The target is a DUF3127 domain-containing protein from Bacteroidota, possibly a single domain of it: MALEIEGILQQVLPEVNGTSKTGNPWVKQDFVIETTEDQYPKKVNFSLWGDKVADFKQYTTGDKIKVSFNLESREYNGRWYTEARAWKVELVDNNGFVGGAGNQSSDIPSIPASPLLPSDNGTDDLPF

The starting binder is an antibody Fv: VH: QVQLVQSGAEVKKPGSSVKVSCKASGGSITSKIFHWVRQAPGQGLEYLGYIYLYIDSTRYNEKFKGRVTITADKSTSTAYMELSSLRSEDTAVYYCARDGDSDSLDALAYWGQGTMVTVSS VL: DVVMTQSPLSLPVTLGQPASISCRSSQSLVDDDGTQLLYWFQQRPGQSPRRLIYKASNRSSGVPDRFSGSGSGTDFTLKISRVEAEDVGVYYCMQSLQSPYTFGQGTKLEIK

Computed backbone of the complex, before any changes:
Amino acid sequence: MALEIEGILQQVLPEVNGTSKTGNPWVKQDFVIETTEDQYPKKVNFSLWGDKVADFKQYTTGDKIKVSFNLESREYNGRWYTEARAWKVELVDNNGFVGGAGNQSSDIPSIPASPLLPSDNGTDDLPF
Amino acid sequence: QVQLVQSGAEVKKPGSSVKVSCKASGGSITSKIFHWVRQAPGQGLEYLGYIYLYIDSTRYNEKFKGRVTITADKSTSTAYMELSSLRSEDTAVYYCARDGDSDSLDALAYWGQGTMVTVSS
Amino acid sequence: DVVMTQSPLSLPVTLGQPASISCRSSQSLVDDDGTQLLYWFQQRPGQSPRRLIYKASNRSSGVPDRFSGSGSGTDFTLKISRVEAEDVGVYYCMQSLQSPYTFGQGTKLEIK
């Protein structure tokens, strides 16, 4: 069963990229939606990795989207951090008038660990 | 139906350069990592390097550092590998390969047909 | 560079019988996520390599289920449950944990 949620795209965070210490390149972009299915709307952050970042450029703030995602957690210094990794995003509308975006990957993706943590610019960021 | 179509065979003299092309169709050229691999006659496979056009990242096998250059052209959906200062031991079939669609590190899923480069005096 | 060592280098097999190819790496191929960054390729005579297995145990699309990959850390195996005539060729393992990617020497599978 795929994990899916609908919401209004609220924020698209800047792309970040790099090369792991072992020489593998990566790219990541986070975005935030506000849920539409709850009595009390909530903001949810998602991470896109790799080619999904390029695919995401077709969406803009204010779009109603359906996000398919995986949850994966990592332990760091005795604490668990959970990431919601989006693997598919589709545009949603009231009458099906606007078609959804491309789709390619249907598998629940497995993403290589990125040694992105923690930030060393003096801000004490959590590794999620 | 990703296809990688490479340029034709080349015969080169020692000391010259060769530039092999790899035209991609049936998928995105910019969001995928493209790799170059070679195979000398009767021998195994040897990795040359990659290009990740989306973030403009390249990395080369240090064995070839200074002689290999990997580039790509988004407008023609074509990746290139150039090898300079050719020697007889550079005689090989040169392959391009692209990562797959299912997730990250779906490495070298699609291969070109290969380009024979012969270096002879 | 990560050294990849295959055995055997030559593998004559009777049609219909199983075959097994070993690949050993000079260091663990497990990344920070626990993913095993080991791949298997088949090269039929006169053809380009074709990927069979990615991330140690995942079969590529279109690869028959008689091919399977297993192993962990530094020791990996490609198995063919019933060898068919079309399986003749050279098999390579590869690692993608560390740049440059490196290949094993190859195992030539032949029909007896």
């Amino acid at each position: 069963m795929a994990l899916e949620i609908e919401g209004i795209l609220q924020q698209v965070l800047p792309e970040v990229n790099g090369t792991s210490k072992t020489g593998n390149p990566w790219v990541k972009q986070d975005f935030v939606i506000e849920t539409t299915e709850d009595q009390y709307p909530k903001k949810v952050n998602f991470s896109l990795w790799g080619d999904k970042v390029a695919d995401f450029k077709q969406y803009t703030t204010g779009d109603k989207i359906k996000v398919s995602f995986n949850l994966e957690s990592r332990e760091y210094n005795g604490r668990w951090y959970t990431e919601a990794r989006a693997w598919k995003v589709e545009l949603v509308d009231n009458n099906g008038f606007v078609g959804g975006a491309g789709n390619q990957s249907s598998d629940i993706p497995s993403i290589p660990a990125s040694p992105l943590l923690p930030s060393d610019n003096g801000t004490d960021d959590l590794p999620f | 139906q990703v296809q990688l179509v490479q340029s034709g065979a080349e015969v080169k003299k020692p000391g010259s350069s060769v530039k092999v092309s790899c035209k991609a169709s049936g998928g995105s050229i910019t969001s995928k990592i493209f790799h170059w691999v070679r195979q000398a006659p009767g021998q195994g496979l040897e990795y040359l390097g990659y290009i990740y056009l989306y973030i403009d990242s390249t990395r080369y096998n240090e064995k070839f550092k200074g002689r290999v250059t990997i580039t790509a052209d988004k407008s023609t959906s074509t990746a290139y590998m150039e090898l300079s200062s050719l020697r007889s031991e550079d005689t090989a079939v040169y392959y391009c390969a692209r990562d797959g669609d299912s997730d990250s590190l779906d490495a070298l899923a699609y291969w070109g047909q290969g380009t024979m480069v012969t270096v002879s005096s | 560079d990560v050294v990849m060592t295959q055995s055997p280098l030559s593998l004559p097999v009777t049609l219909g019988q199983p075959a097994s190819i070993s690949c050993r790496s000079s260091q663990s191929l497990v990344d920070d996520d626990g993913t095993q960054l080991l791949y298997w390729f088949q090269q039929r005579p006169g053809q380009s390599p074709r990927r069979l297995i990615y991330k140690a145990s995942n079969r590529s699309s279109g690869v028959p289920d008689r091919f399977s990959g297993s192993g962990s850390g530094t020791d990996f195996t490609l198995k063919i449950s019933r060898v068919e005539a079309e399986d003749v060729g050279v098999y390579y393992c590869m690692q993608s944990l560390q740049s440059p990617y490196t290949f094993g020497q190859g195992t030539k599978l032949e029909i007896k």

The site spans a strand-and-loop stretch of the target from E15 to V27, a helix around D51, strand residues including E72, R74 and R85, and a loop around P112. At the start, heavy-chain I33, Y50, Y52, Y54 and I55 together cover target P25 and V27, and heavy-chain K32 forms a salt bridge with target D51. The light chain's CDR-L3 hydrogen-bonds to target T22 and N24.

Residues are numbered sequentially along each chain, not by an antibody convention. All structures and outcomes here are computed predictions, and none comes from an experiment. Each design is built on the incumbent, the best design so far, and compared with it.

## Design 1: light-chain S99Q

Light-chain S99Q, in CDR-L3, is far superior by the score and becomes the incumbent. Glutamine keeps serine's backbone hydrogen bond with target T22 and its contact with G23, and adds a hydrogen bond to N24. The longer reach of its amide plausibly explains the gain. The pose also shifts, costing some heavy-chain packing and the salt bridge between light-chain D33 and target R74.

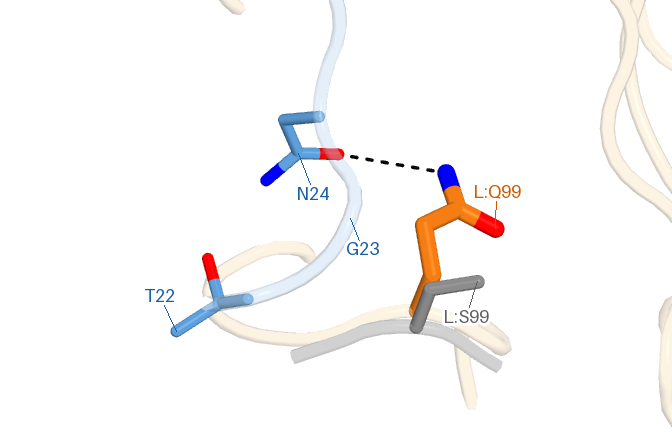
Light-chain S99Q, with the old side chain in gray, the new one in orange, and target T22, G23 and N24 in blue. These views use one predicted model apiece and draw its polar contacts as dashes; some don't hold up in repeat predictions, and the text doesn't count them.

## Design 2: heavy-chain S31T and S57A

Heavy-chain S31T in CDR-H1 and S57A in CDR-H2 leave the score essentially level, so the incumbent stays. Threonine rests against target A54, which serine only grazes, and heavy-chain Y54 regains contact with target V27. Position 57 remains at the fringe of the interface, where a small side chain probably has little to offer.

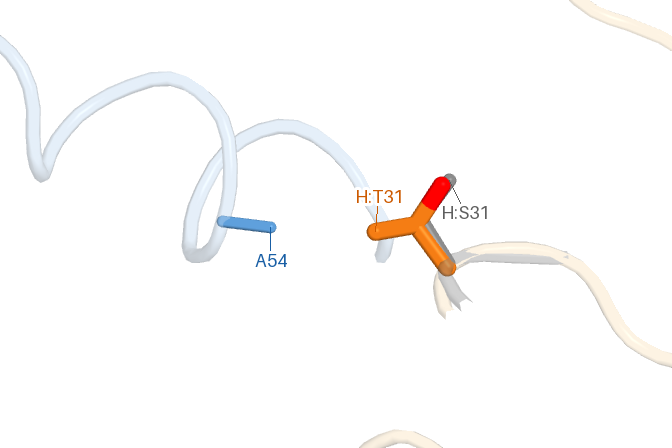
Heavy-chain S31T beside target A54, with the old binder overlaid on the new pose.

## Design 3: light-chain D33W

Light-chain D33W, in CDR-L1, is predicted to destabilize the complex severely and is dropped. The aspartate only brushes target E72, and the tryptophan design cannot be placed reliably. A bulky ring may be hard to accommodate in this setting, but the contacts do not establish a cause.

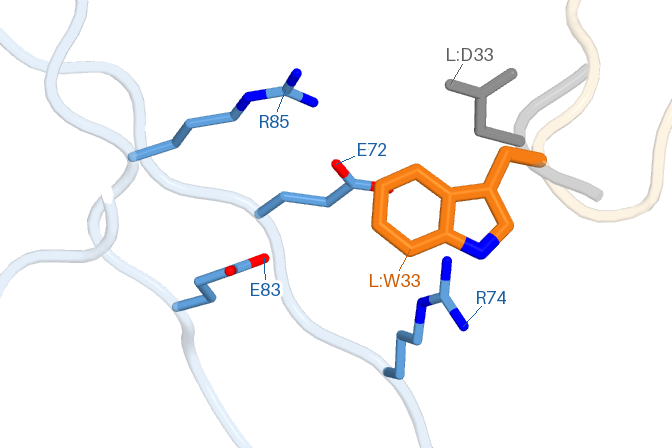
Light-chain D33W overlaid on the earlier pose, near target E72, R74, E83 and R85.

## Design 4: heavy-chain Y52W, light-chain Q99N

Combining heavy-chain Y52W in CDR-H2 with light-chain Q99N is far inferior by the score, and neither is kept. No dependable pose emerges. Tryptophan may crowd target P25 and V27, where tyrosine lies, while the shorter asparagine may fall short of target N24. Either substitution could be responsible.

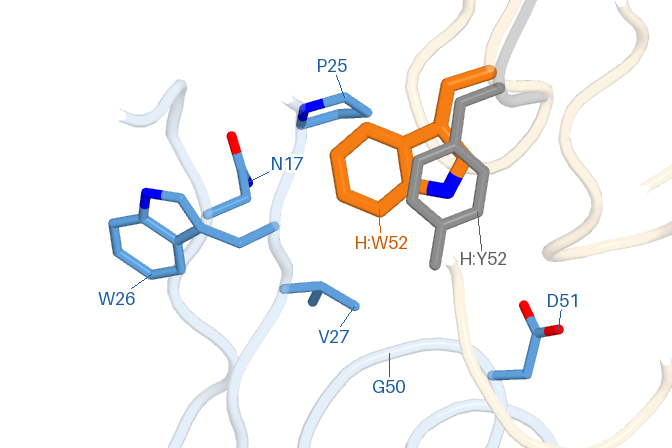
Heavy-chain Y52W with target P25, W26, V27 and their neighbours.

## Design 5: heavy-chain I55K, light-chain Q99N

Heavy-chain I55K in CDR-H2, again with light-chain Q99N, is predicted to destabilize the complex greatly, and the incumbent holds. Lysine brings a charge to where isoleucine nestles against target N17 and V27. That may be costly, but the binding geometry is uncertain and the two substitutions cannot be separated.

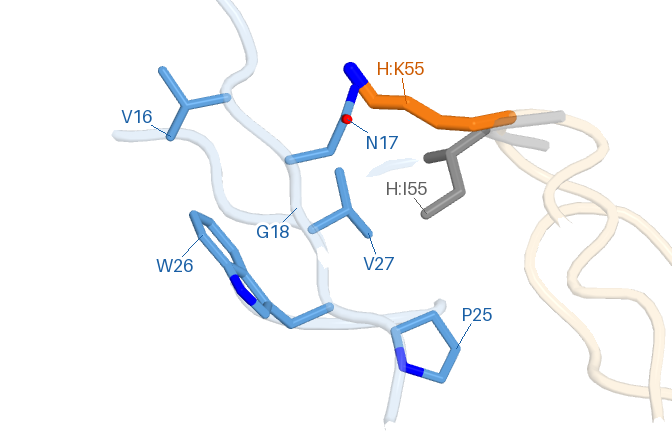
Heavy-chain I55K overlaid on the earlier pose, near target N17, P25 and V27.

## Design 6: light-chain Q99R

Light-chain Q99R alone is far inferior by the score and is discarded. Glutamine fits against target T22, G23 and N24, whereas arginine leaves the binder without a trustworthy placement. This turn of the target seems to accept a neutral amide more readily than a longer, charged group.

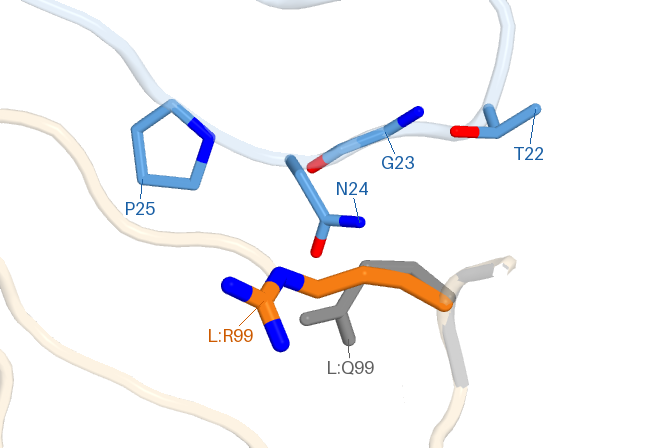
Light-chain Q99R overlaid on the earlier pose, beside target T22 to P25.

## Design 7: heavy-chain I55H, light-chain S96L

With heavy-chain I55H and light-chain S96L in CDR-L3, the predicted complex is much less stable, and the pair is dropped. Histidine puts a polar ring at the aliphatic contact with target V27, and leucine adds bulk where the binder's backbone bonds to target N24. Both could interfere, though the pose is too uncertain to tell.

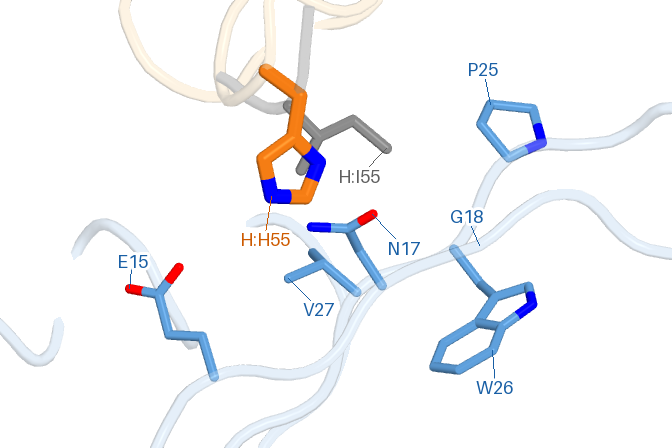
Heavy-chain I55H overlaid on the earlier pose, near target E15, N17 and V27.

## Design 8: heavy-chain I55R

Heavy-chain I55R is far inferior by the score, leaving the incumbent in place. The binder again has no reliable placement, and here position 55 alone is responsible. The likely reading is that target N17 and V27 suit compact, branched isoleucine better than a long cation.

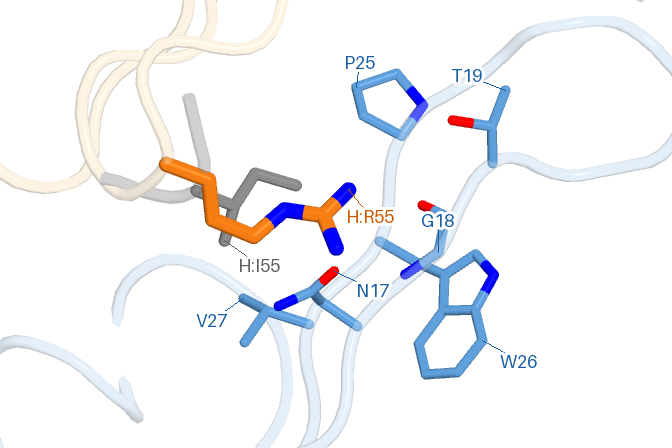
Heavy-chain I55R overlaid on the earlier pose, near target N17, T19 and V27.

## Design 9: heavy-chain S31T and R59N

Heavy-chain S31T with R59N in CDR-H2 scores about the same as the incumbent and is not carried forward. Threonine again meets target A54, while asparagine largely gives up arginine's contact with target G23. Elsewhere, light-chain D33 gains a salt bridge to target R85 and heavy-chain Y54 loses touch with target V53. These changes may simply cancel.

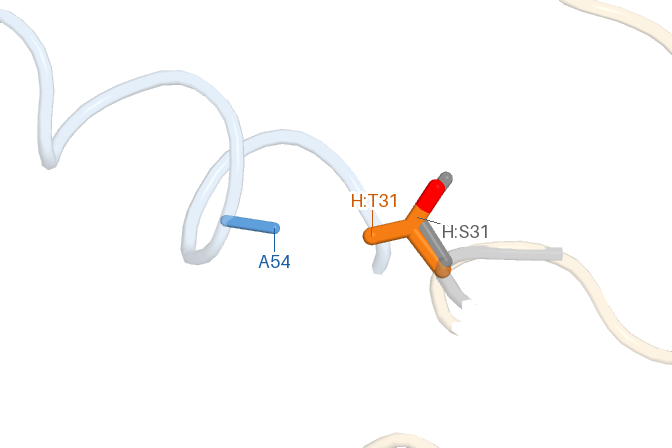
Heavy-chain S31T and target A54, with the old binder overlaid on the new pose.

## Design 10: heavy-chain K32Q and I55V

Heavy-chain K32Q in CDR-H1, together with I55V, is predicted to destabilize the complex strongly and is rejected. Glutamine hydrogen-bonds to target D51 but cannot form lysine's salt bridge, while valine still contacts target N17 and V27. Hydrogen bonds gained elsewhere, to target K52 and N24, do not compensate. The lost charge pair is the more visible suspect, although valine's smaller size may contribute.

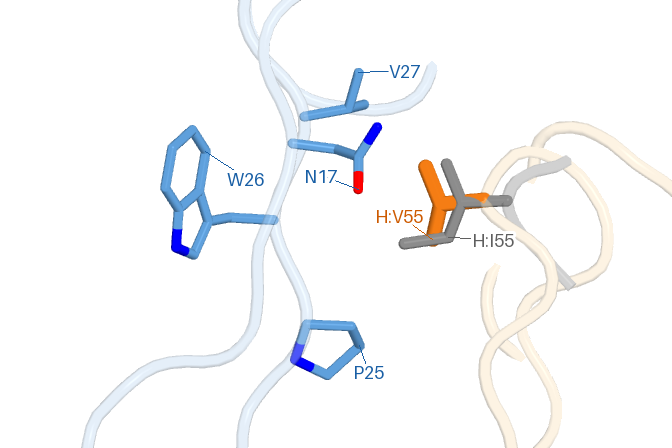
Heavy-chain I55V near target N17 and V27, with the old binder overlaid on the new pose.

## Design 11: heavy-chain Y54F and I55Y

The adjacent heavy-chain substitutions Y54F and I55Y are far inferior by the score and are set aside. In the incumbent, Y54 hydrogen-bonds to target E15 and leans on the helix at V53, A54 and K57. Phenylalanine lacks the hydroxyl, and tyrosine may be too large for position 55. Without a credible pose, both explanations remain conjecture.

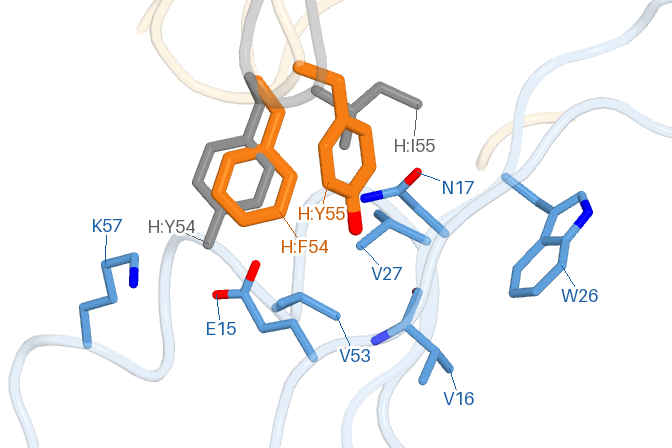
Heavy-chain Y54F and I55Y overlaid on the earlier pose, near target E15, N17, V27, V53 and K57.

## Design 12: heavy-chain A107R, light-chain D33W

Heavy-chain A107R in CDR-H3 plus light-chain D33W is predicted to stabilize the complex, and both enter the incumbent. Tryptophan spreads across target E72, S73, R74 and R85, where arginines offer an aromatic ring broad surfaces. Heavy-chain R107 only skims target N24, replacing an alanine with no consistent contact. As the pose shifts, light-chain Y101 engages target N24 and heavy-chain Y54 reaches target V27, while light-chain Q99 and heavy-chain Y50 lose their hydrogen bonds to target N24 and G23, respectively.

Since D33W alone fares so poorly in design 3, A107R makes the difference in this background. Its faint contact does not explain how.

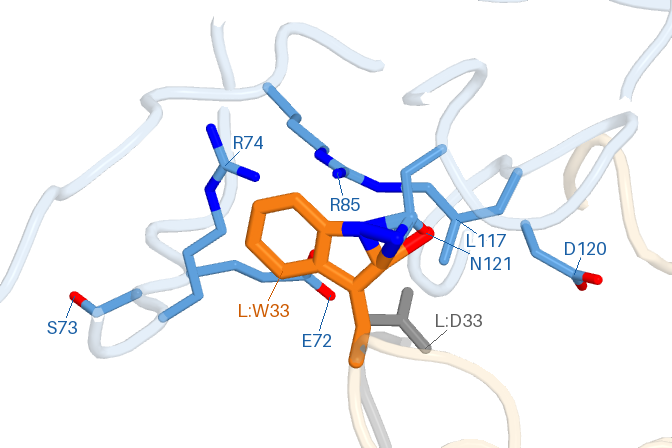
Light-chain D33W with target E72, S73, R74 and R85, with the old binder overlaid on the new pose.

## Design 13: heavy-chain Y50Q and S102F

Heavy-chain Y50Q in CDR-H2 and S102F in CDR-H3 give a far inferior score and are not retained. The first removes a ring lying on target P25, and the second adds one where serine scarcely reaches target K52. Lost packing or new crowding could be at fault, but no convincing pose distinguishes them.

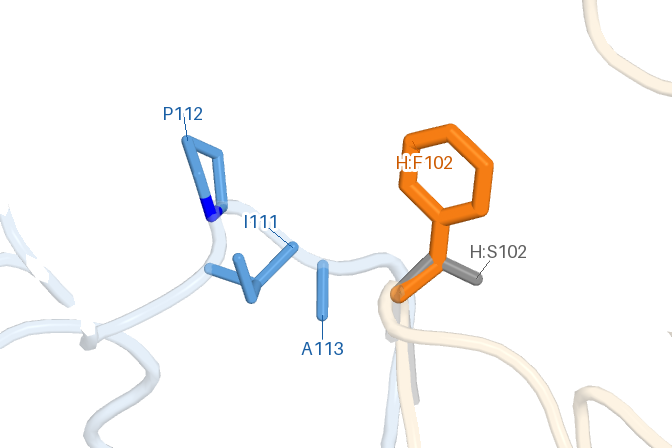
Heavy-chain S102F overlaid on the earlier pose, near target I111, P112 and A113.

## Design 14: light-chain T35K and L97Q

Light-chain T35K in CDR-L1 with L97Q in CDR-L3 is superior by the score and takes over as incumbent. Lysine forms a salt bridge with target E72, where threonine has no lasting contact. Glutamine keeps leucine's backbone hydrogen bonds to target T22 and N24, though the pose shifts and light-chain Y101 loses its packing against N24. The new charge pair is a plausible cause, but neither substitution is tested alone.

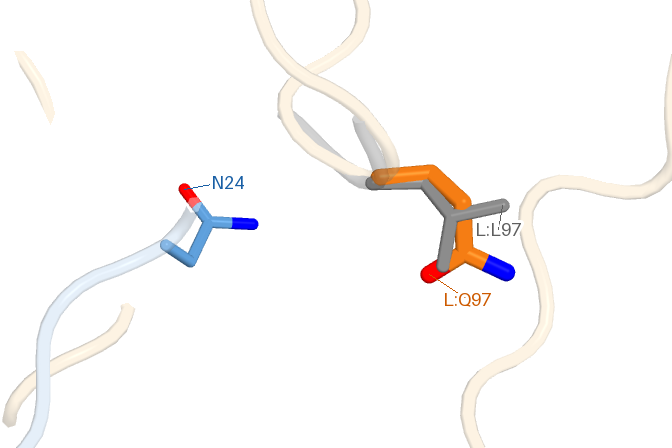
Light-chain L97Q beside target N24, with the old binder overlaid on the new pose.

## Design 15: heavy-chain Y50T and D103Q

Heavy-chain Y50T and the CDR-H3 substitution D103Q are predicted to destabilize the complex sharply, so the incumbent stands. Threonine loses tyrosine's contact with target P25. Glutamine gives up aspartate's hydrogen bond and packing with target S110 and merely grazes Y40. In the shifted pose, heavy-chain K32 parts from target D51 and heavy-chain Y52 from target V27, suggesting that the damage spreads beyond the substituted positions.

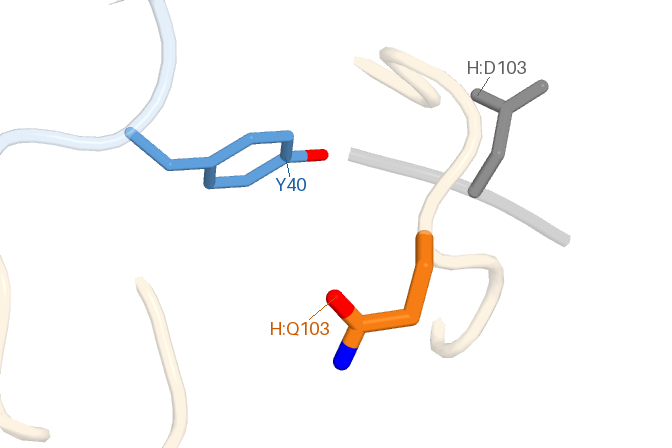
Heavy-chain D103Q near target Y40, with the old binder overlaid on the new pose.

## What the predictions favor

The best overall is design 14, far superior to the start by the score and with a confidently modelled interface. It carries heavy-chain A107R and light-chain D33W, T35K, L97Q and S99Q.

Its sequence is: VH: QVQLVQSGAEVKKPGSSVKVSCKASGGSITSKIFHWVRQAPGQGLEYLGYIYLYIDSTRYNEKFKGRVTITADKSTSTAYMELSSLRSEDTAVYYCARDGDSDSLDRLAYWGQGTMVTVSS VL: DVVMTQSPLSLPVTLGQPASISCRSSQSLVDDWGKQLLYWFQQRPGQSPRRLIYKASNRSSGVPDRFSGSGSGTDFTLKISRVEAEDVGVYYCMQSQQQPYTFGQGTKLEIK

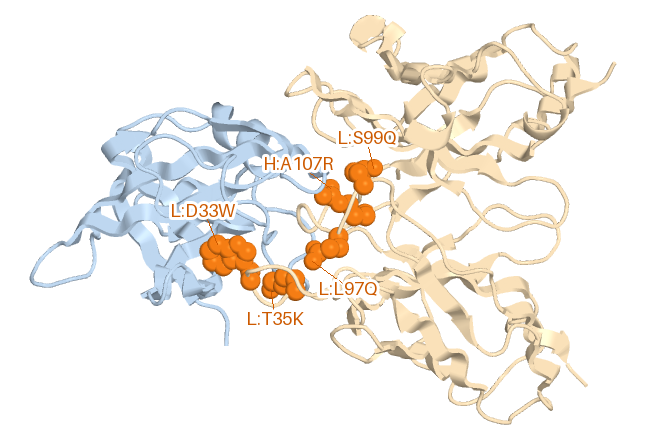
The final complex, with the target in pale blue, the binder in pale orange, and side chains that differ from the start as orange spheres.

On the heavy chain, the predictions favor tyrosines at 50, 52 and 54 and isoleucine at 55 over target P25 and V27, with Y54 also bonding to target E15. They favor keeping lysine at 32 opposite target D51 and aspartate at 103 beside target S110. Much of this evidence comes from paired substitutions, so individual contributions are uncertain.

On the light chain, they favor CDR-L3 backbone bonds to target T22 and N24, with glutamine at 99. Near target E72, R74 and R85, they favor tryptophan at 33 when heavy-chain R107 accompanies it, and lysine at 35, tested together with glutamine at 97.

The clearest things to avoid are arginine at heavy-chain 55 or light-chain 99, and light-chain D33W on its own. Designs that remove the heavy-chain Y50 ring or K32 charge are also predicted to bind much less well.